This site on the iron-sulfur subunit of ubiquinol-cytochrome c reductase from Alphaproteobacteria poses a problem of mixed chemistry. Aromatic and aliphatic side chains lie among acidic loops and exposed arginines, so a binder must cover greasy surface while accommodating charges of both signs.

Target sequence: MYYATGGWLFLTFMAGVYYLFQALLPSADVASVPRPAVYTLDVGNFEPGQSAMFRLDEVPVIIWRRNFEQKVQALELLGFEFNSNASLFEEVRANEEIEIEPDRVLRFEWFVVSPINTGGYGCIVRPDAGDLGGFYDPCQNVHFDLWGRVGKGPTEVDLQVLPWSISDDSSAITVDVSNAPRLEW

The starting design is a nanobody of 122 residues: QVQLVESGGGSVQPGGSLRLSCVVSGYTVNRYNSGWFRQVPGKGLEWVSGIIPLIFATYYADSVKGRFTISQDNAKNTVYLQMNSLKPEDTAMYYCAASRIILRSPEDVDYWGKGTQVTVSS

Computed backbone of the complex, before any changes:
């Protein structure tokens, strides 16, 4: 009888401790182990307009698949003017005689960025939020555009865009996090 | 504090080459648009070339297309203009420029460099 009661109380206590440690997120003994520099993430189920946050050990990463309207807005932030009805890629190339490598068209659609506002308190920004339609830091009311460039608020440091590539079938994105901001507390 | 510092100007004979450098501080070149303008004494600013790193794009004025190449080195935070097959008409003060938008005219520029002189003479 005593062993069964003690076992139940122990399991309940350890479950509580486990949840508290999950909320605190300390795992300092991993700091001395080499981290992978490159991660491959499954994005095959992304819908246009969808964003998701991935946590790669201590490195958070946002991947955002832009819908058509968001692609137009992103290019308008760079100063392009569109007359409707043409493909964005063809209009950018034709309108300004701009040379774009053919395999770079997905750079209008996919965007990979660190969500850590290193110019502020290190808070995690929200995608698809704020007054500029890009990213929003609620800790200091900082607004970023669709390219993660600061536009509004007390901090003036842009979000760090990470090196990335996408598979030919758009099912996987490879991200290089070697220089990415890490979660720090 | 954003600062653009040009270098690499000088004198060269027609047909020669020069590479201009623009060292940037106060922001990163891989997130913003950079470009080159030039000014012949007594005339207005003329757009030369631009780069849009967020979409991996480069573009040039017709007068320099095929002869000039804009590039950048993100690790050094530096923008380059490789100028080949230089002509006497290319003699001007060259300015590095930066903007949040595509650079087509001086009105698009958010930050200017101080300029570097390029002289092409026989």
């Amino acid at each position: 009888m005593y062993y069964a009661t003690g076992g139940w109380l122990f399991l309940t206590f350890m479950a509580g401790v486990y949840y508290l440690f999950q909320a605190l997120l300390p795992s300092a003994d991993v700091a001395s182990v080499p981290r992978p520099a490159v991660y491959t993430l499954d994005v095959g189920n992304f819908e246009p307009g969808q964003s998701a946050m991935f946590r790669l050990d201590e490195v958070p990463v946002i991947i955002w698949r832009r819908n058509f309207e968001q692609k137009v807005q992103a290019l308008e932030l760079l100063g392009f003017e569109f007359n409707s009805n043409a493909s964005l890629f063809e209009e950018v190339r034709a309108n300004e005689e701009i040379e774009i490598e053919p395999d770079r068209v997905l750079r209008f659609e996919w965007f990979v960025v660190s969500p850590i506002n290193t110019g502020g308190y290190g808070c995690i920004v929200r995608p698809d939020a704020g007054d500029l339609g890009g990213f929003y830091d609620p800790c200091q009311n900082v607004h970023f555009d669709l390219w993660g460039r600061v536009g509004k608020g007390p901090t003036e440091v842009d979000l760090q865009v990470l090196p990335w590539s996408i598979s030919d079938d758009s099912s996987a994105i490879t991200v290089d996090v070697s220089n990415a901001p890490r979660l720090e507390w | 504090q954003v600062q653009l510092v040009e270098s690499g100007g000088g004198s060269v004979q027609p047909g020669g080459s020069l590479r201009l450098s623009c060292v940037v501080s106060g922001y990163t070149v891989n997130r913003y648009n950079s470009g080159w303008f030039r000014q012949v004494p007594g005339k207005g600013l003329e757009w030369v070339s631009g780069i849009i790193p967020l979409i991996f794009a480069t573009y040039y004025a017709d007068s320099v297309k095929g002869r000039f190449t804009i590039s950048q080195d993100n690790a050094k935070n530096t923008v380059y203009l490789q100028m080949n097959s230089l002509k006497p008409e290319d003699t001007a003060m060259y300015y590095c420029a930066a903007s949040r938008i595509i650079l087509r005219s001086p009105e698009d520029v958010d930050y200017w460099g101080k300029g570097t002189q390029v002289t092409v003479s026989s």

Each effect below rests on a computer's assessment of a predicted complex, so neither structures nor outcomes are measured. Numbering is sequential along each chain, with no antibody scheme. Mutations are always in the binder, and each step is compared with the working design, the best so far.

The first step, R100W, replaces a CDR3 arginine that forms a salt bridge with target Asp145 and hydrogen bonds with target Arg149 and Val150. The variant ranks worse. Tryptophan still meets Arg149 but loses Asp145 and Val150, and several CDR1 contacts also disappear. The arginine's polar links probably outweigh its closeness to another positive charge.

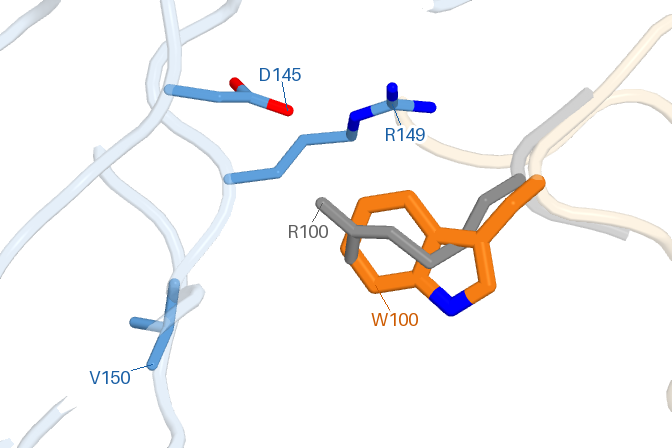
R100W beside target Asp145, Arg149 and Val150, with the old side chain gray, the new one orange and target residues blue. Dashes in these pictures mark polar contacts in a single prediction; the text goes by what most predictions agree on, which may be fewer bonds.

Next come F56E and R104K. Phe56 in CDR2 lies against target Arg104 and Arg107, while the binder's own Arg104, in CDR3, bonds to target Gly79 and Glu96. The pair is a better predicted binder and becomes the working design. Glu56 forms salt bridges with both target arginines, and Lys104 hydrogen bonds to target Asn95. Charge pairing is a plausible cause, though this step cannot separate the mutations.

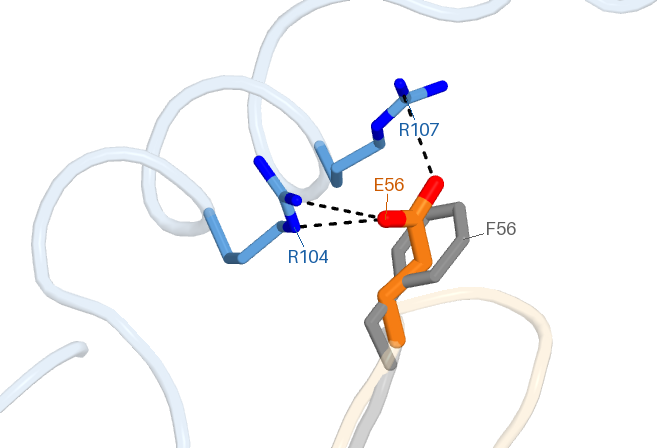
F56E with target Arg104 and Arg107.

R31L and I55R follow. Arg31 in CDR1 bonds to the target backbone at Trp147, Asp158 and Leu159, and Ile55 in CDR2 sits among target Phe80, Ile100, Phe108 and Trp147. This variant ranks far lower, with no reliable placement on the target. A charge in that hydrophobic cluster could be costly, but either mutation might be responsible.

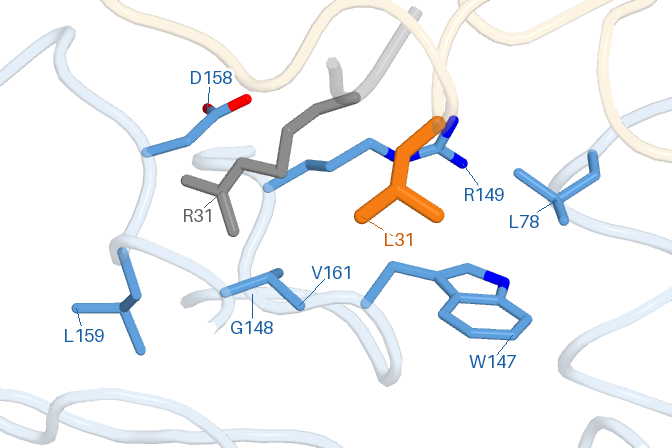
R31L near target Trp147, Arg149, Asp158 and Val161.

R31E alone reverses the charge of that same backbone-bonding arginine. It comes out ahead in the prediction and is kept. Glu31 sits close to the like-charged target Asp158, which leaves binder Tyr32 and pairs with binder Arg100. The gain may come from that salt bridge or from removing a positive charge near target Arg149; Glu31's own contacts do not explain it.

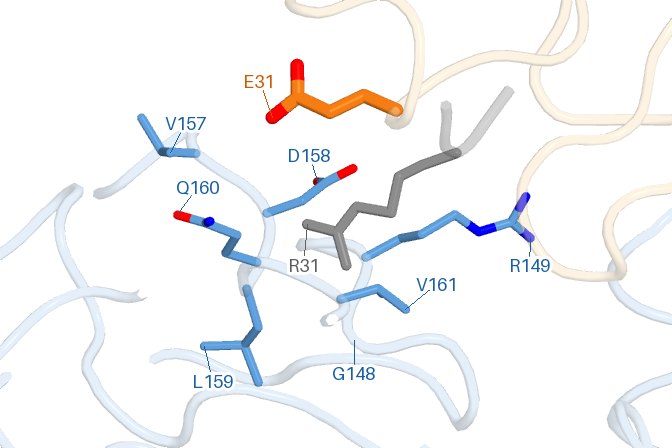
R31E near target Arg149, Asp158 and Val161.

L54P alters a CDR2 leucine resting on target Trp147. The result is a poorer predicted binder. Proline still touches Trp147, and binder Ala57 gains a contact with target Arg104, so no lost contact accounts for this. Proline may constrain the loop or cover the ring less well.

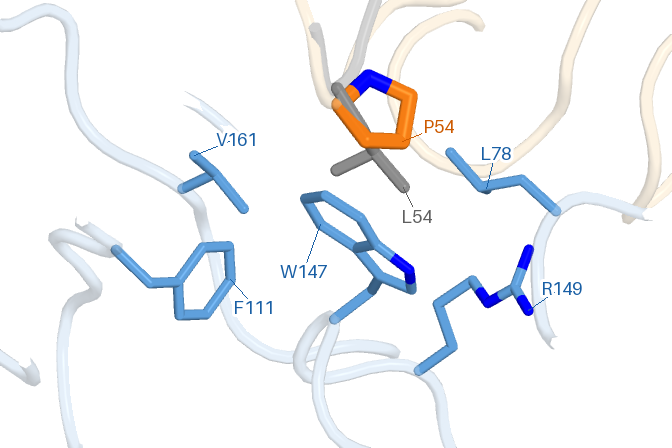
L54P with target Phe111, Trp147 and Val161.

Y59W and I101A change the CDR2 tyrosine lying against target Ile98 and the CDR3 isoleucine touching target Leu78 and Gly79. Together they rank far worse, and the complex cannot be modelled with confidence. One side chain grows as the other shrinks, and their effects cannot be told apart.

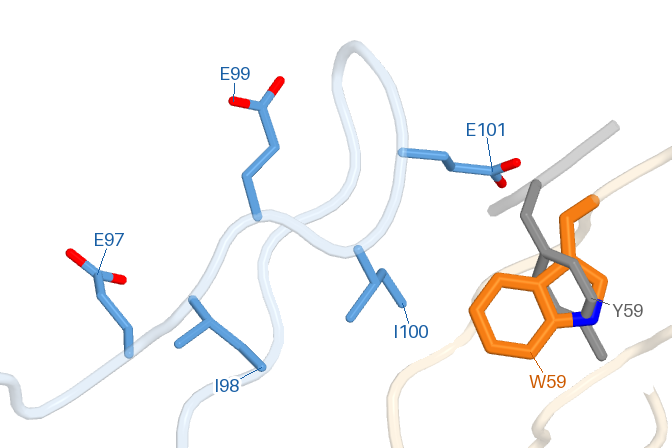
Y59W beside target Glu97, Ile98 and Glu99.

The next step combines L54G and Y59R, at the residues covering target Trp147 and Ile98. It comes out far behind in the prediction, without a dependable binding orientation. Giving up two hydrophobic contacts at once may be the cause, and glycine could also loosen CDR2.

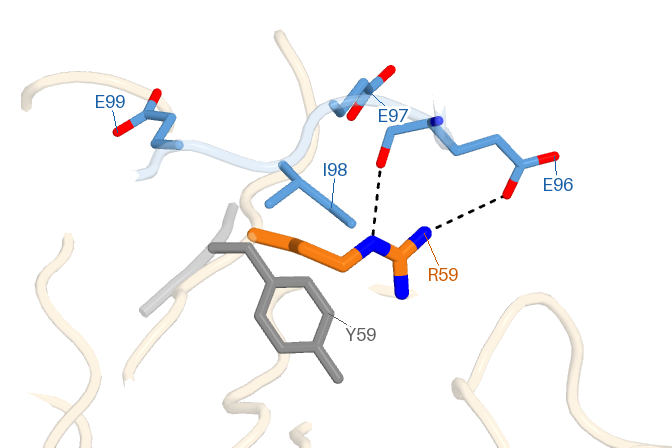
Y59R beside target Glu96, Glu97, Ile98 and Glu99.

I52K is paired with L54P, changing the CDR2 contacts with target Phe80 and Trp147. The variant is a much poorer predicted binder, and its position on the target is uncertain. Proline alone costs less, so lysine seems to add harm, perhaps by bringing charge against Phe80.

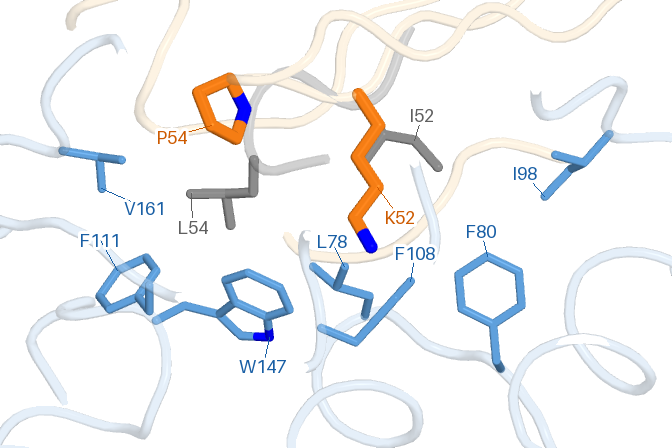
L54P and I52K laid onto the earlier design's pose, near target Phe80, Phe108 and Trp147.

I52M and T58Y again vary the neighbor of target Phe80, along with a CDR2 threonine that only grazes target Glu99. The ranking is essentially unchanged, and the working design stays. Met52 keeps Phe80 and reaches target Leu78, while Tyr58 makes only glancing contact. Position 52 appears to accept another flexible hydrophobic residue.

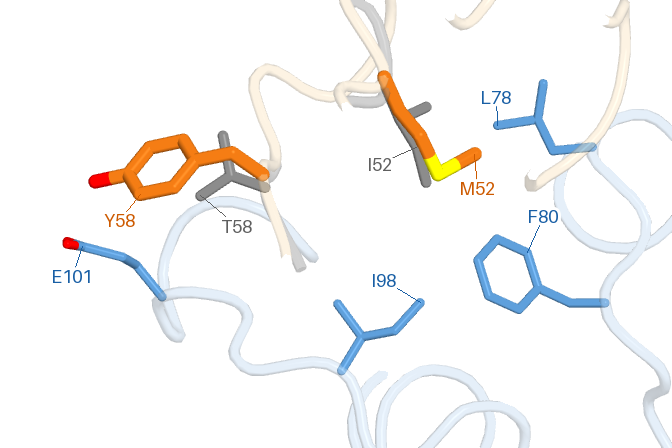
I52M and T58Y with target Leu78, Phe80, Ile98 and Glu101.

L54P then appears with E56F, altering the leucine on target Trp147 and the glutamate paired with target Arg104 and Arg107. This combination ranks far lower. Phe56 touches both arginines but cannot form salt bridges. Since the drop exceeds that of proline alone, the comparison supports an acid at position 56.

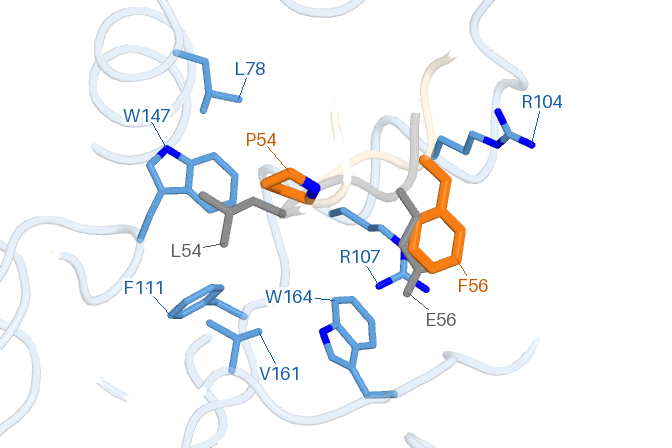
E56F and L54P with target Arg104, Arg107 and Trp147.

Y59F and I101L are conservative mutations of the residues touching target Ile98 and target Leu78 and Gly79, respectively. They are expected to reduce affinity. Phe59 retains Ile98, while Leu101 keeps Leu78 but loses Gly79. The missing hydroxyl or the altered branching could matter, and the contacts do not settle which.

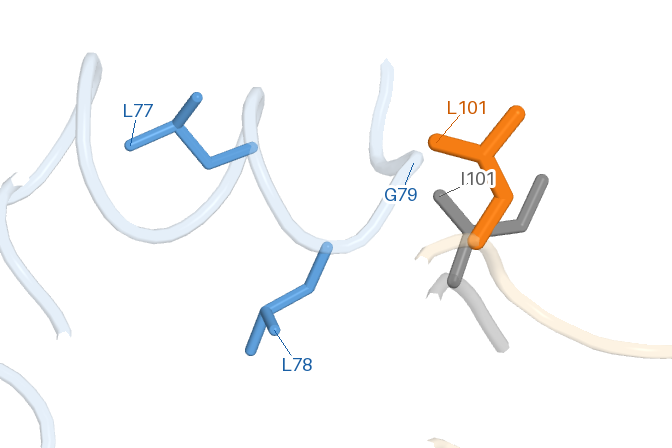
I101L beside target Leu77, Leu78 and Gly79.

L54F and I55V reshape two neighbors that both touch target Trp147, with Ile55 here also meeting target Arg107 and Phe108. The pair ranks worse. Phe54 spreads onto target Leu78, Arg149 and Val161, but Val55 no longer reaches Trp147. Wider contact evidently does not guarantee a better fit.

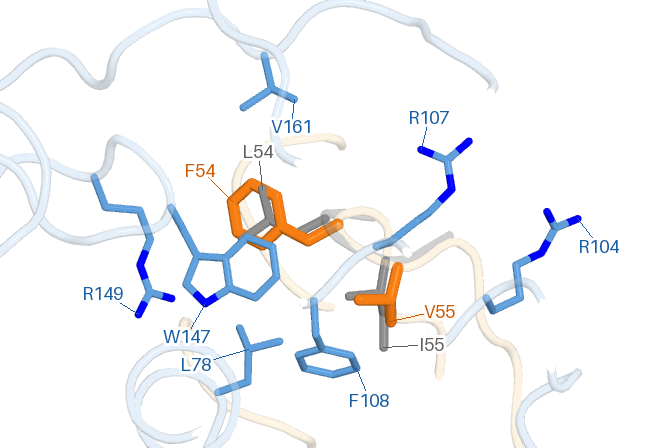
L54F and I55V among target Leu78, Phe108, Trp147, Arg149 and Val161.

L54I and K104L replace the leucine on target Trp147 and a CDR3 lysine now lying against target Glu97. The variant falls far behind in the prediction. The binder shifts: Ile54 adds target Phe111 and Val161, Leu104 finds no lasting partner, and binder Glu56 loses its salt bridge to target Arg104. Removing a positive charge beside the acidic loop may contribute, though neither mutation is isolated.

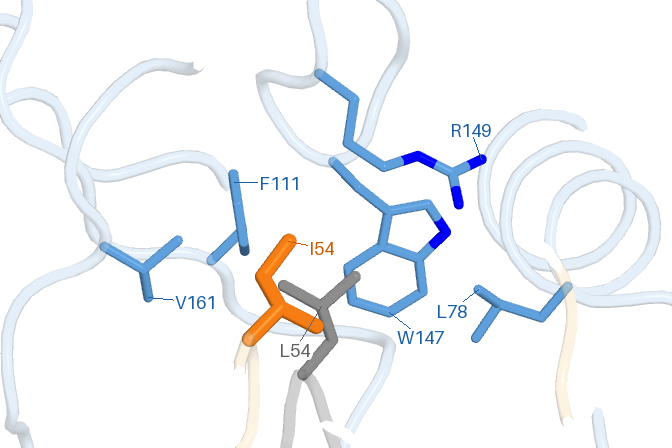
L54I with target Phe111, Trp147 and Val161.

E31L and D108N remove two binder acids, one next to target Asp158 and one in CDR3 with no stable target contact. The variant ranks higher and becomes the working design. Leu31 lies against target Arg149, Asp158 and Val161. Binder Tyr32 regains its hydrogen bond to Asp158 as binder Arg100 lets go, and binder Asn30 bonds to the target's Val161 backbone. Relief of repulsion and added packing probably help, although Asn108, still without a partner, may act indirectly. Leucine's fit here also points to I55R as the trouble in the earlier R31L pair.

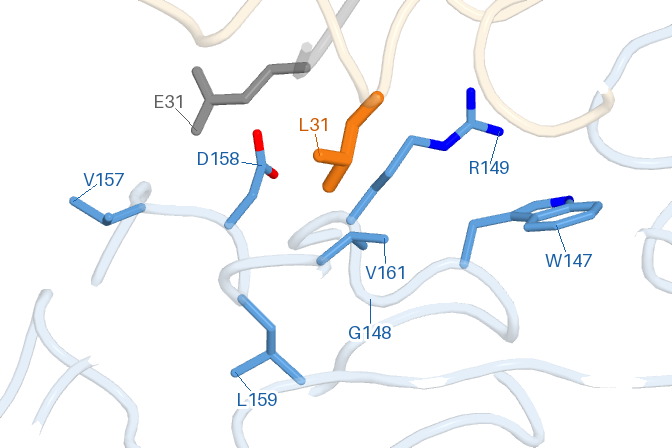
E31L with target Arg149, Asp158 and Val161.

I55F enlarges the residue nestled among target Phe80, Ile100, Phe108 and Trp147. It is a poorer predicted binder. The ring gains target Leu78 and Arg107 but loses Phe80, and the backbone hydrogen bond between binder Thr58 and target Glu99 disappears. The extra bulk seems to displace the neighboring stretch of CDR2.

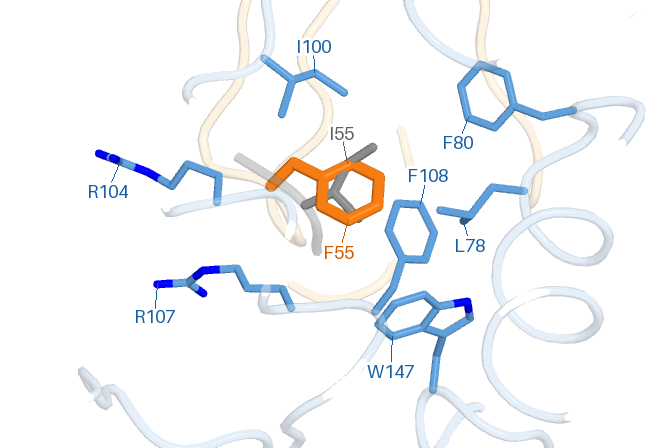
I55F among target Phe80, Ile100, Phe108 and Trp147.

T28R and I101S change a CDR1 threonine with no regular partner and the isoleucine on target Leu78 and Gly79. The variant ranks about level and is not adopted. Arg28 reaches target Gln160, Ser101 only brushes the target, and binder Asn30 loses its hydrogen bond. Either the Ile101 side chain matters little, or gains and losses cancel.

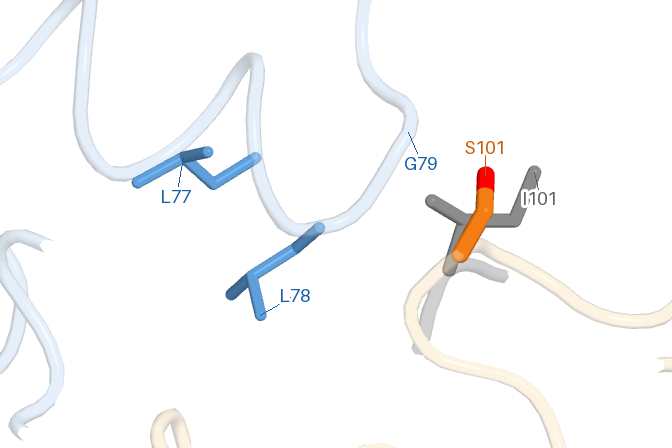
I101S beside target Leu77, Leu78 and Gly79.

L31R and I55V alter the leucine on target Arg149, Asp158 and Val161 and the isoleucine in the aromatic cluster. The pair ranks far worse. Arg31 forms a salt bridge with Asp158 but gives up the other two contacts. Val55 loses target Phe80 and Ile100, and the bond from binder Thr58 to target Glu99 breaks. One new salt bridge apparently cannot repay the lost packing.

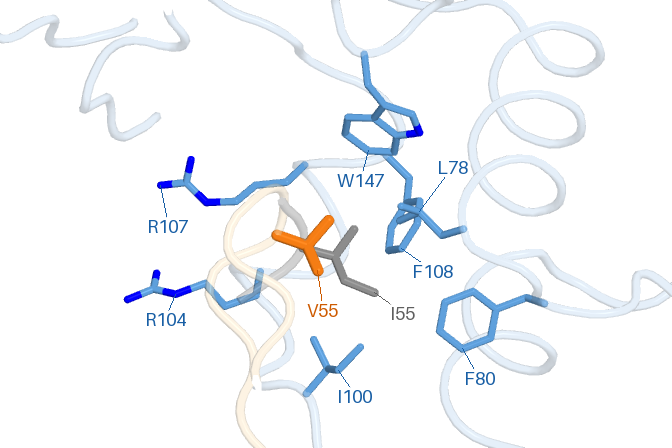
I55V among target Phe80, Ile100, Phe108 and Trp147.

The best design overall carries R31L, F56E, R104K and D108N. It ranks far better than the start, and its interface is predicted with confidence.

Final sequence: QVQLVESGGGSVQPGGSLRLSCVVSGYTVNLYNSGWFRQVPGKGLEWVSGIIPLIEATYYADSVKGRFTISQDNAKNTVYLQMNSLKPEDTAMYYCAASRIILKSPENVDYWGKGTQVTVSS

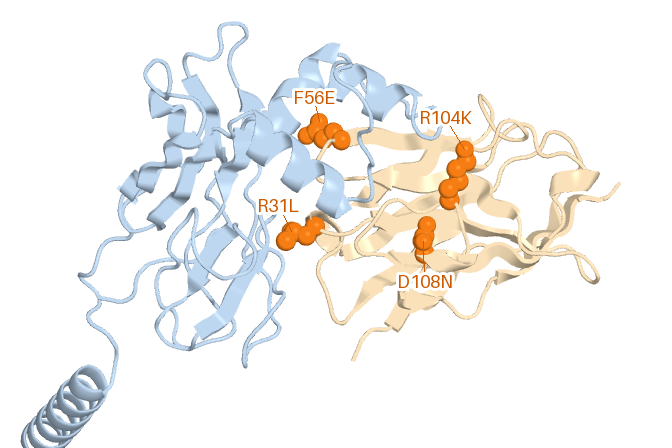
The whole final complex, with the target pale blue, the binder pale orange and side chains that differ from the start as orange spheres.

The predictions favor a hydrophobic CDR2 center with well-matched charges around it. Binder Ile52, Leu54 and Ile55 cover target Phe80, Phe108 and Trp147, and medium-sized aliphatic side chains suit them best. Tyr59 covers target Ile98, while the backbones of binder Thr58 and Ile102 bond to target Glu99 and Leu78. Around this center, the preferred arrangement is an acid at binder position 56 facing target Arg104 and Arg107, arginine at 100 for target Asp145, and positive charge at 104 for the loop around target Glu96. Binder position 31 fares best as leucine, tested alongside Asn108.

The predictions argue against charge at binder positions 52 and 55, proline at 54, an aromatic ring at 55 or 100, and arginine at 31. Added contacts deserve caution whenever they cost the backbone hydrogen bond to target Glu99.